Designing a nanobody against a tRNA-intron lyase

The site on the tRNA-intron lyase of Hepatospora eriocheir poses a mixed chemical problem. A binder has to cover aromatic and aliphatic side chains while supplying hydrogen-bond partners to a strand edge and polar loops beside them. None of these nanobodies has been made or assayed, and all structures and binding effects are predictions.

Target sequence: MIDKQNSLKLVKDWIKSNNLYYTDGIKYGMDLLLYLDDPDKVHSTYGLIIYNEQITYEYLIALQRVCASCKKVLLIVKVGENEELEFLSVKRFNNL

Starting nanobody: QVQLQESGGGLVQAGGSLRLSCTYSGQTSGIAFMGWFRQAPGKERETVATILTSVDNTQYADAVKGRFTISRDNAKDTVYLEMNSLKPEDTAVYYCASINSDLRSSSKRNWGQGTQVTVSS

Here is the predicted structure of the unmutated complex.
């Protein structure tokens, strides 16, 4: 498995190569904040976390609540063996 | 590679409605986001609406919230932008775009050719 530092680098490179933007997400307990346009013009819409096997369901629920409180969507990203991103569904955590 | 084709633009009076369509084809299994963007003369291209395809999450620019709706029809490989209560400020070339999840493809926001929307008062 790719370690977290390498995964984070690959995700950052993907964001840049798609003319998207990111900032540090540490204030929200996230790895990154993702912006679909210039951060000077828009608010971040996604809180991004790199998937690993240690993440518990309870931890994801806590992150989901943080995201909801600041009007962000939790986006879980797994970096695959072929350097392909897999976006894990967050619908199961948004049920009301 | 993803190919995108927009349609549905035109001239409409203020307060009117239009529905834009974007059909996509090719390597569509790798699409992470799709969206509508617009560029008015002399201005930078700006985000109008996006959809995160894995969970159908939608996001809108503040200027269009409540008036525009993005949607996706997987059976038709089509993304729509329903535009209601149109204003002259909405006049622009509207572009469909997709964003790939494949790390090997640098500079990979794929764009359509654009469709003109003109809103007259």
């Amino acid at each position: 498995m790719i370690d977290k530092q390498n995964s984070l680098k690959l995700v950052k490179d993907w964001i840049k190569s798609n003319n998207l933007y990111y900032t540090d997400g540490i204030k929200y307990g996230m790895d990154l904040l993702l912006y679909l346009d210039d951060p000077d013009k828009v608010h971040s819409t996604y809180g991004l976390i790199i998937y690993n096997e240690q993440i518990t369901y309870e931890y994801l629920i806590a992150l989901q609540r943080v995201c909801a409180s600041c009007k962000k969507v939790l986006l879980i990203v797994k970096v695959g063996e072929n350097e392909e991103l897999e976006f894990l569904s967050v619908k199961r955590f948004n049920n009301l | 590679q993803v190919q995108l084709q927009e349609s549905g633009g035109g001239l409409v009076q203020a307060g009117g409605s239009l529905r834009l369509s974007c059909t996509y084809s090719g390597q569509t299994s790798g699409i992470a986001f799709m969206g509508w963007f617009r560029q008015a003369p002399g201005k930078e291209r700006e985000t109008v609406a996006t959809i995160l395809t894995s969970v159908d999450n939608t996001q809108y620019a503040d200027a269009v919230k409540g008036r525009f709706t993005i949607s996706r029809d997987n059976a038709k490989d089509t993304v729509y932008l329903e535009m209601n209560s149109l204003k002259p400020e909405d006049t622009a070339v509207y572009y469909c775009a997709s964003i790939n999840s494949d790390l090997r493809s640098s500079s990979k926001r794929n764009w359509g050719q654009g469709t003109q929307v003109t809103v007259s008062s």

Numbering is sequential along each chain and follows no antibody scheme. At the start, the binder's CDR3 lies against target Trp14 and the strand from Glu83 to Phe87, while CDR2 gathers around target Tyr46. Every change is made in the binder, on the best design so far.

The first design has glutamate in place of Ser101 and phenylalanine in place of Leu103, both in CDR3. Predicted affinity falls sharply. The original residues hydrogen bond, backbone to backbone, with target Leu85 and Glu83 respectively, and the leucine nestles against target Leu10 and Trp14. The variant has no reliable bound position, and neither change can be blamed alone.

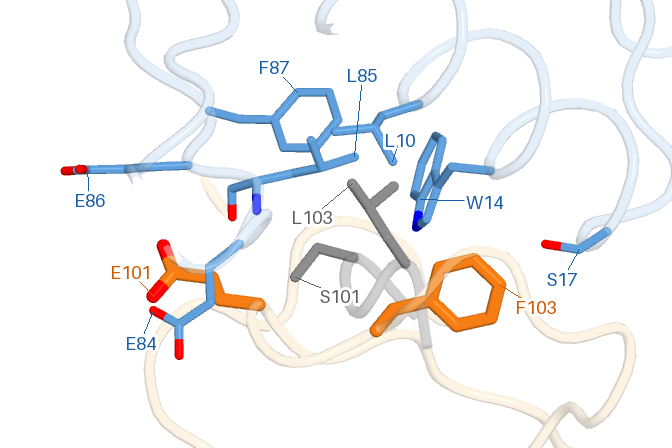
Glutamate in place of Ser101 and phenylalanine in place of Leu103, with old side chains gray, new ones orange and target residues, including Trp14, Leu85 and Phe87, blue. Only one of the repeated predictions is pictured each time, with dashes for its possible hydrogen bonds; the discussion ignores those that don't recur across predictions.

Proline in place of Ser101 with tyrosine in place of Ser107 is strongly disfavored by the calculation. Ser107, also in CDR3, only grazes target Ser17, whereas Ser101 pairs with the target strand. Proline lacks an amide hydrogen and could disturb that pairing, but the new complex is too uncertain to confirm this.

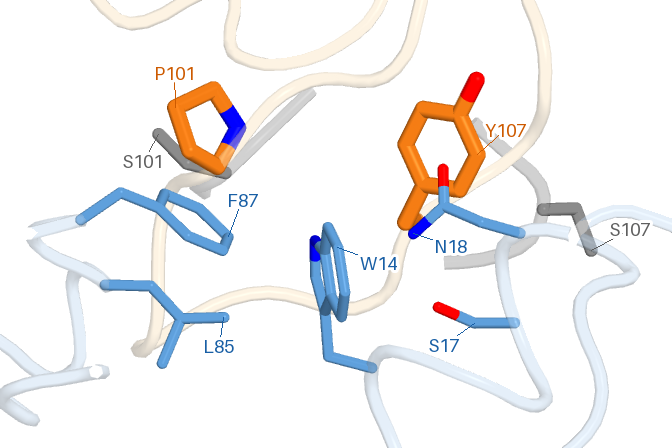
Proline in place of Ser101 and tyrosine in place of Ser107, overlaid on the earlier pose near target Ser17, Asn18 and Leu85.

With leucine in place of Phe33 in CDR1, predicted affinity is essentially unchanged. The ring rests on target Leu36 and Tyr46, while leucine makes no lasting contact, and binder Ala32 leaves target Phe87. New packing of binder Val55 on target Leu88 and binder Gln59 on target Tyr46 may compensate. The starting design is retained.

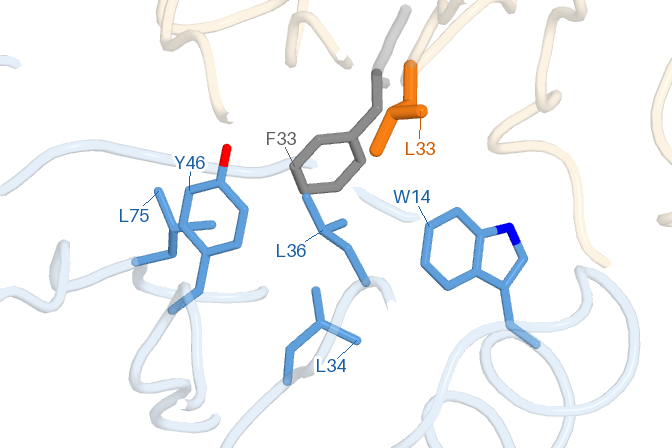
Leucine in place of Phe33, with target Trp14, Leu36 and Tyr46.

A design with phenylalanine in place of Leu103 and leucine in place of Ser107 is expected to be a much weaker binder. It alters both the hydrophobic contact with target Leu10, Trp14 and Leu85 and a small polar residue at the rim. No dependable pose emerges to show which matters, and both changes are dropped.

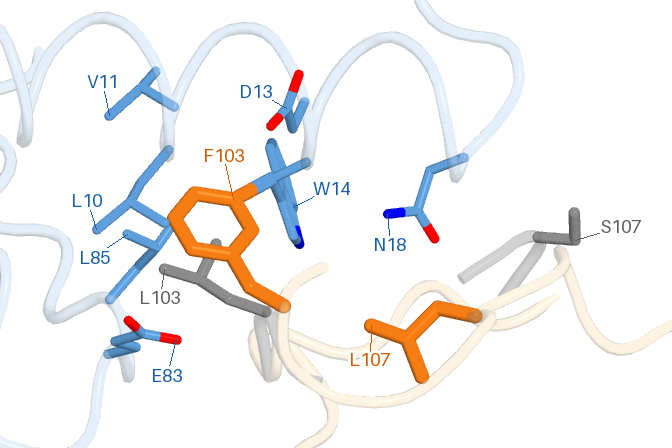
Phenylalanine in place of Leu103 and leucine in place of Ser107, with target Leu10, Trp14 and Asn18.

Threonine in place of Arg109 in CDR3 is computed to be favorable. Arginine hydrogen bonds to the backbone of target Asn18 and Asn19. Threonine gives up Asn19 but keeps the bonds to Asn18 and adds one to its side chain, suggesting that a short hydroxyl group suits this loop. Although binder Phe33 loses touch with target Leu36, this becomes the best design so far.

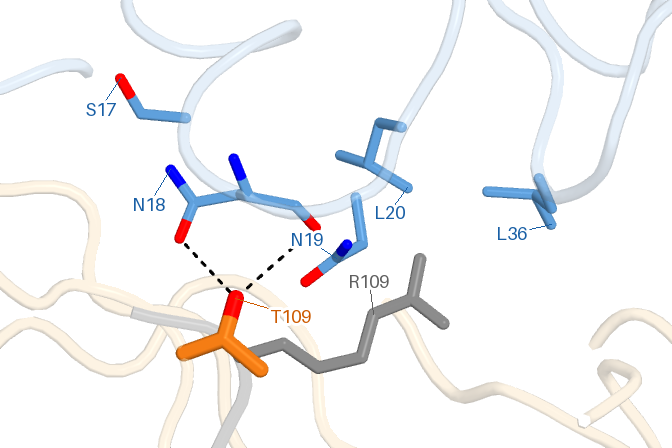
Threonine in place of Arg109, with target Ser17, Asn18 and Asn19.

With isoleucine in place of both Ser101 and Leu103, predicted affinity falls steeply. The original backbones pair with target Leu85 and Glu83, and the variant cannot be placed with confidence. Branching close to the backbone might crowd this pairing at either position.

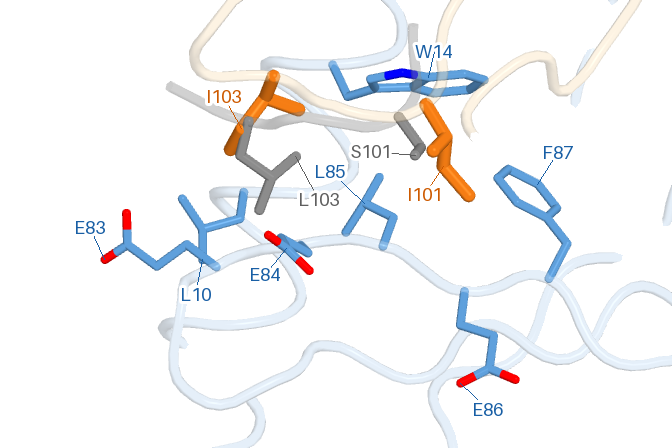
Isoleucine in place of Ser101 and Leu103, with target Trp14, Glu83 and Leu85.

Tryptophan in place of Phe33 together with threonine in place of Ser101 is computed to be highly unfavorable. In the best design so far, Phe33 touches target Trp14 and Tyr46, and Ser101 lies against target Leu85. Both changes add bulk where room may be limited, though no trustworthy structure shows a clash.

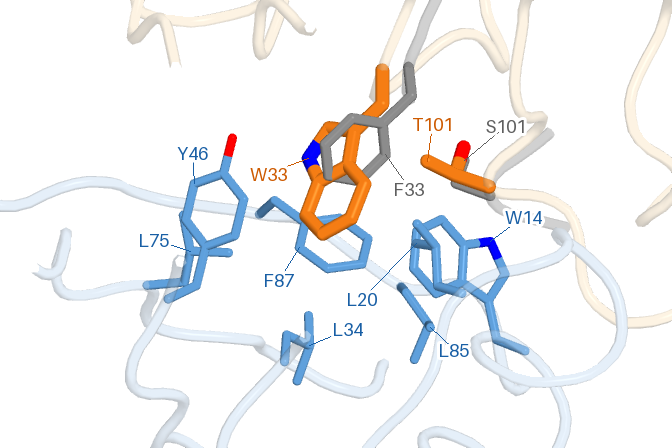
Tryptophan in place of Phe33 and threonine in place of Ser101, with target Trp14, Tyr46 and Leu85.

The next design has tyrosine in place of Phe33 and valine in place of Leu103, and the calculation strongly disfavors it. Tyrosine brings a hydroxyl to the contact with target Trp14 and Tyr46, and valine has less reach toward target Leu10 and Leu85. Either could be costly, but the new contacts are unresolved.

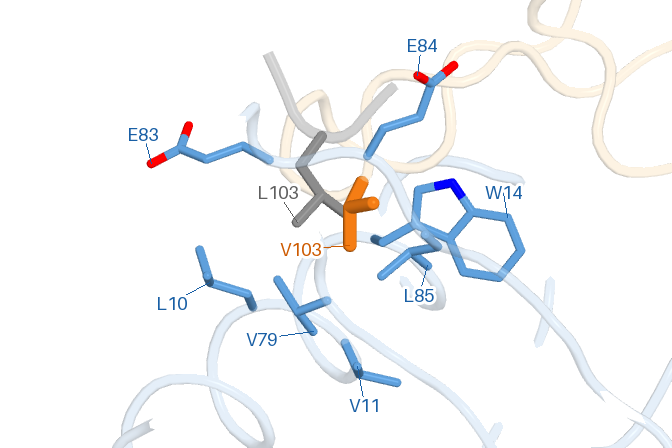
Valine in place of Leu103, overlaid on the earlier pose near target Leu10, Trp14 and Leu85.

Tryptophan in place of Asn100, alone, is expected to give a far weaker binder. This CDR3 residue hydrogen bonds to target Trp14 through its backbone, so the loss of a side-chain contact does not explain the result. The variant finds no settled pose, perhaps because the large indole is incompatible with the loop's bound shape.

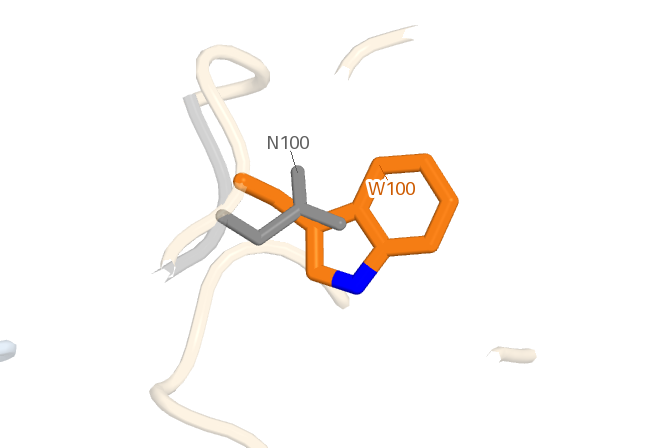
Tryptophan in place of Asn100, with no target residue near enough to be drawn.

Histidine in place of Ser101 and leucine in place of Thr109 make predicted affinity fall a long way. Leucine cannot make threonine's side-chain hydrogen bonds to target Asn18, and histidine puts a ring where serine meets target Leu85. Both are plausible causes, and the bound arrangement is uncertain. Thr109 stays.

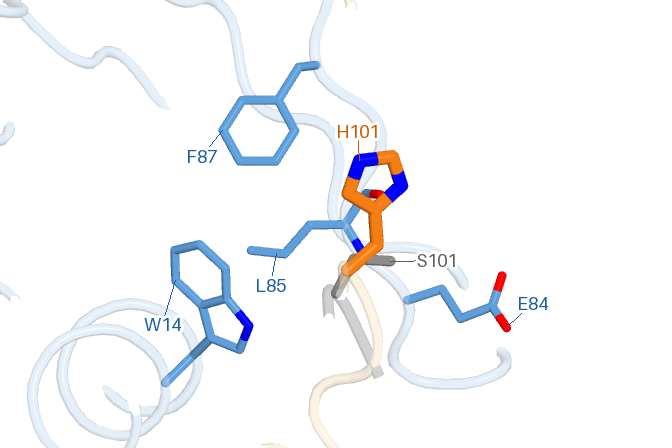
Histidine in place of Ser101, with target Trp14, Leu85 and Phe87.

Valine in place of Ile99 in CDR3 is computed to be very unfavorable. Isoleucine fits against target Trp14, Asn18 and Leu20, where a helix gives way to a loop. Valine is just one carbon smaller, yet no convincing complex remains, which suggests that filling this hydrophobic space takes isoleucine's full length.

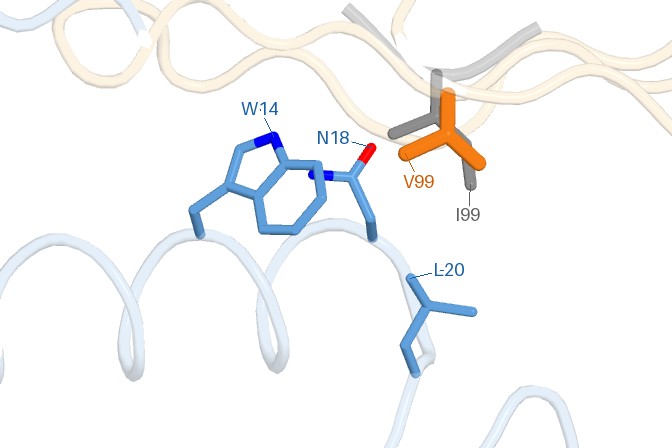
Valine in place of Ile99, with target Trp14, Asn18 and Leu20.

Tryptophan in place of Ser101, with no other change, is heavily disfavored by the calculation. Serine's close pairing with target Leu85 gives way to an ill-defined complex. Here the loss belongs to position 101 itself, and the likely reason is a lack of room for a large side chain against the strand.

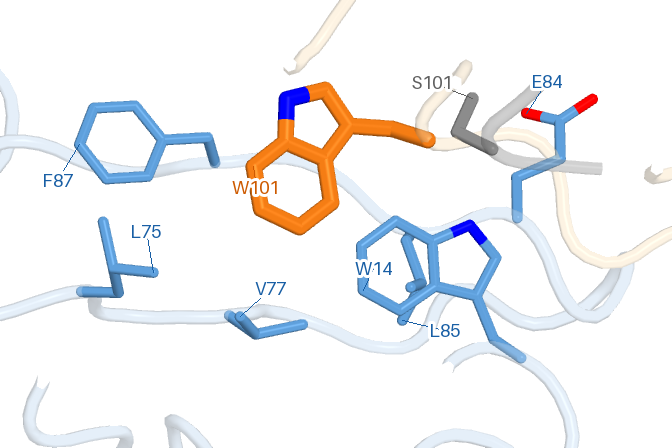
Tryptophan in place of Ser101, with target Trp14, Leu75, Leu85 and Phe87.

With glycine in place of Asn100 and asparagine in place of Asp102, predicted affinity rises. Glycine preserves the backbone hydrogen bond to target Trp14. Asp102 only brushes target Glu83 and Glu84, whereas asparagine hydrogen bonds to Glu84, and binder Arg104 gains a salt bridge to target Glu83. Removing a negative charge beside these glutamates probably relieves repulsion, and glycine may ease the loop's turn, but their shares are not separated. Both are carried forward.

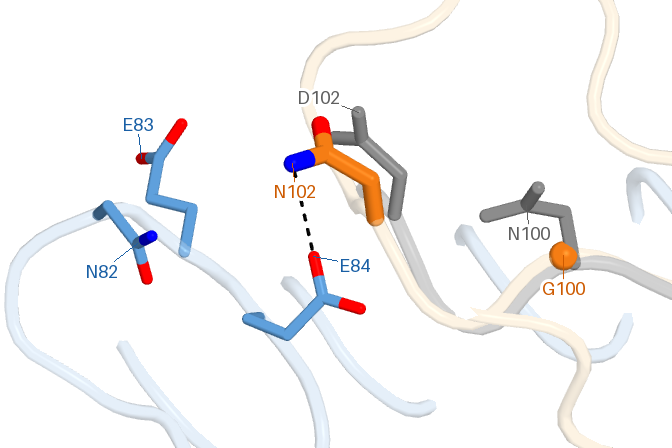
Glycine in place of Asn100 and asparagine in place of Asp102, with target Asn82, Glu83 and Glu84.

In CDR2, asparagine in place of Ser54 plus lysine in place of Asn57 is expected to give a much weaker binder. The Ser54 backbone hydrogen bonds to target Arg92, and Asn57 both touches and hydrogen bonds to target Tyr46. A long, charged lysine may be a poor substitute for that compact amide, although there is no reliable pose to check.

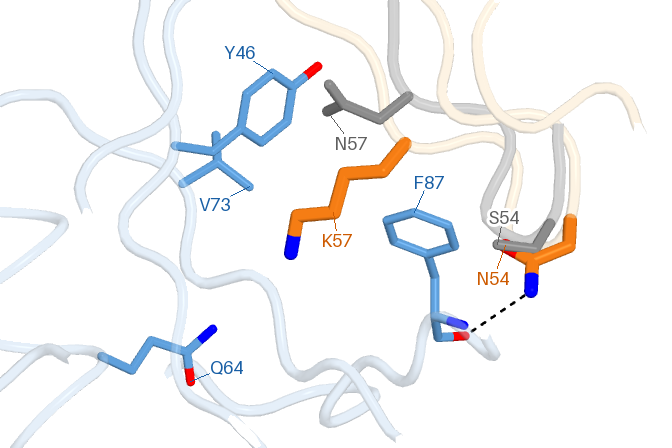
Asparagine in place of Ser54 and lysine in place of Asn57, with target Tyr46, Val73 and Phe87.

With tyrosine in place of Phe33 and tryptophan in place of Leu103, predicted affinity falls greatly. Phe33 lies against target Trp14 and Tyr46, and Leu103 sits among target Leu10, Trp14, Val79, Glu83 and Leu85. The indole may be too large for that space, or the added hydroxyl may be unwelcome at position 33, since both designs with tyrosine there fare poorly. The complex is too poorly defined to decide, and neither change is kept.

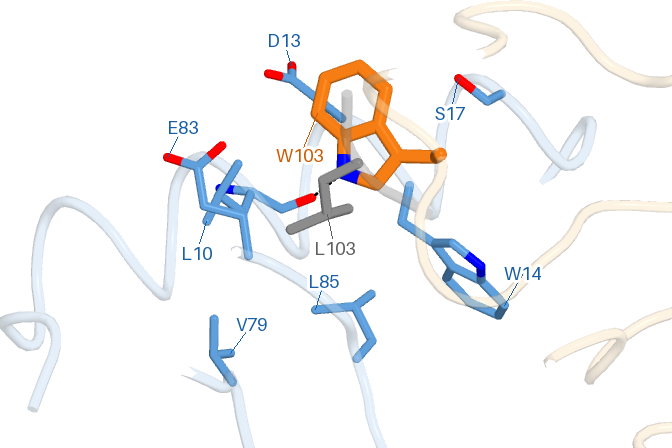
Tryptophan in place of Leu103, with target Leu10, Trp14, Val79 and Leu85.

For valine in place of Asn57, the computed effect is strongly unfavorable. Valine settles against target Val73 and gives up both the packing and the hydrogen bond with target Tyr46. Backbone hydrogen bonds from binder Thr47 to target Asp37 and from binder Ser54 to target Arg92 also disappear. The new hydrophobic contact apparently cannot repay these losses, so Asn57 stays.

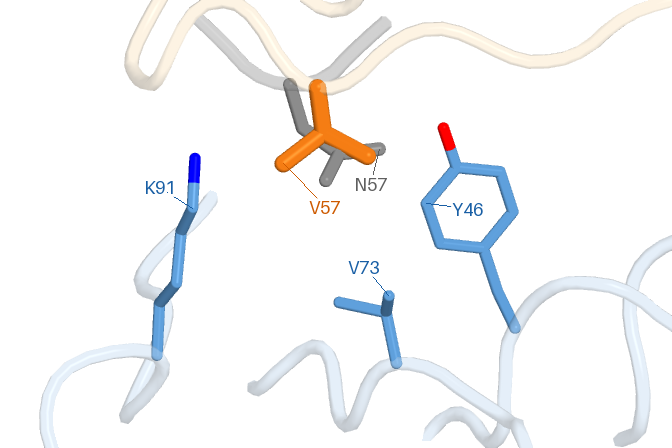
Valine in place of Asn57, with target Tyr46, Val73 and Lys91.

With valine in place of Thr53 and proline in place of Ser107, the design is favored by the calculation. Position 53, in CDR2, makes no lasting contact with the target as either threonine or valine. Ser107 has none at this stage either, but the proline backbone hydrogen bonds to target Asn18, and binder Val55 comes to rest on target Leu88. Proline may stiffen CDR3 in a shape that presents this bond, though valine could also contribute indirectly. Both changes enter the best design so far.

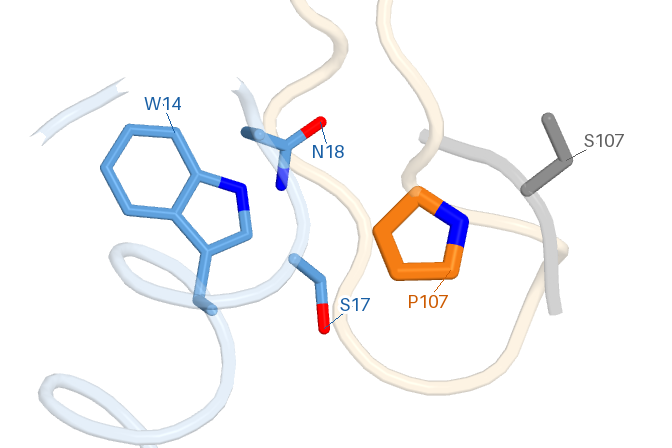
Proline in place of Ser107, with target Trp14, Ser17 and Asn18.

A design with asparagine in place of Asp56 and phenylalanine in place of Leu103 is expected to be a stronger binder. Neither residue at position 56, in CDR2, touches the target consistently. Phenylalanine keeps leucine's packing on target Trp14 and Glu83 and the backbone pairing with Glu83, but loses target Leu10 and Leu85. Binder Ala32 gains contact with target Phe87, while binder Phe33 leaves target Leu36. These contacts do not clearly explain the gain, and neither change can take the credit alone. The earlier losses with Phe103 may therefore stem from the accompanying Glu101 or Leu107, or from the different CDR3 sequence around it. Both new changes are kept.

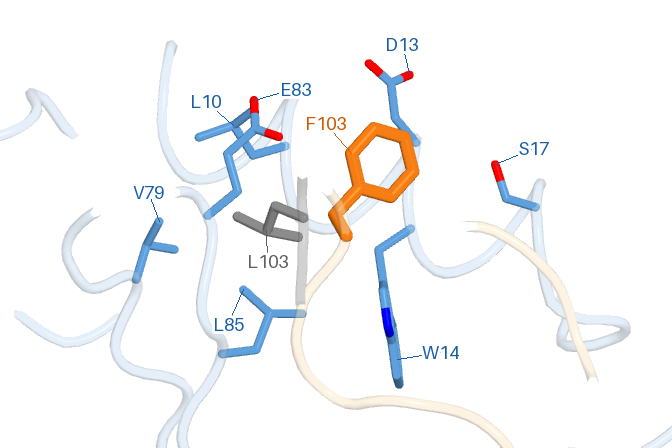
Phenylalanine in place of Leu103, with target Leu10, Trp14, Glu83 and Leu85.

This last design is the best overall. Its predicted affinity is far above that of the starting nanobody, and its interface is modelled with confidence. It differs from the start by Val53, Asn56, Gly100, Asn102, Phe103, Pro107 and Thr109.

Final nanobody: QVQLQESGGGLVQAGGSLRLSCTYSGQTSGIAFMGWFRQAPGKERETVATILVSVNNTQYADAVKGRFTISRDNAKDTVYLEMNSLKPEDTAVYYCASIGSNFRSSPKTNWGQGTQVTVSS

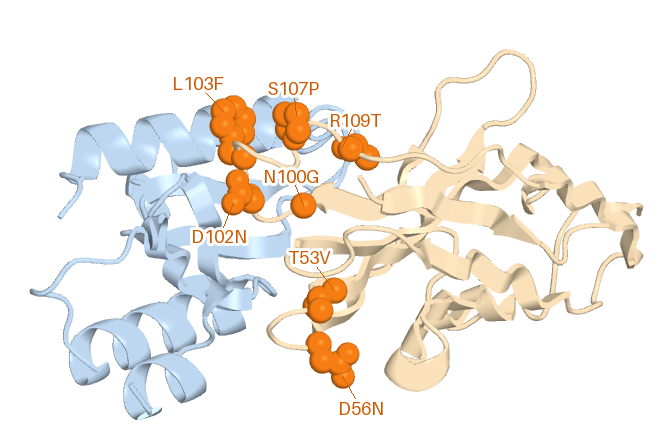
The whole final complex, with the target pale blue, the binder pale orange and the side chains that differ from the start as orange spheres.

Against this target, the predictions favor a CDR3 that pairs with the strand edge while covering target Trp14. Binder positions 101 and 103 supply the backbone hydrogen bonds to target Leu85 and Glu83. A small serine is preferred at 101, where every design with a replacement is disfavored, although only tryptophan is tested alone. Leucine or, in the final setting, phenylalanine suits 103, and isoleucine is preferred to the shorter valine at 99, against target Trp14 and Leu20.

Around this core, the favored designs have threonine at 109 and proline at 107, both hydrogen bonding to target Asn18, along with glycine at 100 and a neutral asparagine at 102 beside the target's glutamates. Of these, only threonine shows a predicted benefit on its own, and the roles of Val53 and Asn56 also remain open. At target Tyr46, the calculation favors a compact hydrogen-bonding asparagine at binder position 57, with Phe33, Leu52 and Gln59 packed alongside, though leucine serves about as well at 33. The binder framework adds contacts that are never varied, from Glu44 to target Lys41 and from Thr47 to target Leu36 and Asp37.

The predictions argue most directly against great bulk at binder position 100 or 101, a shorter side chain at 99, and a hydrophobic valine at 57. With less certainty, because the changes come in pairs, they also argue against tyrosine or tryptophan at 33, valine, isoleucine or tryptophan at 103, leucine or tyrosine at 107, and leucine at 109.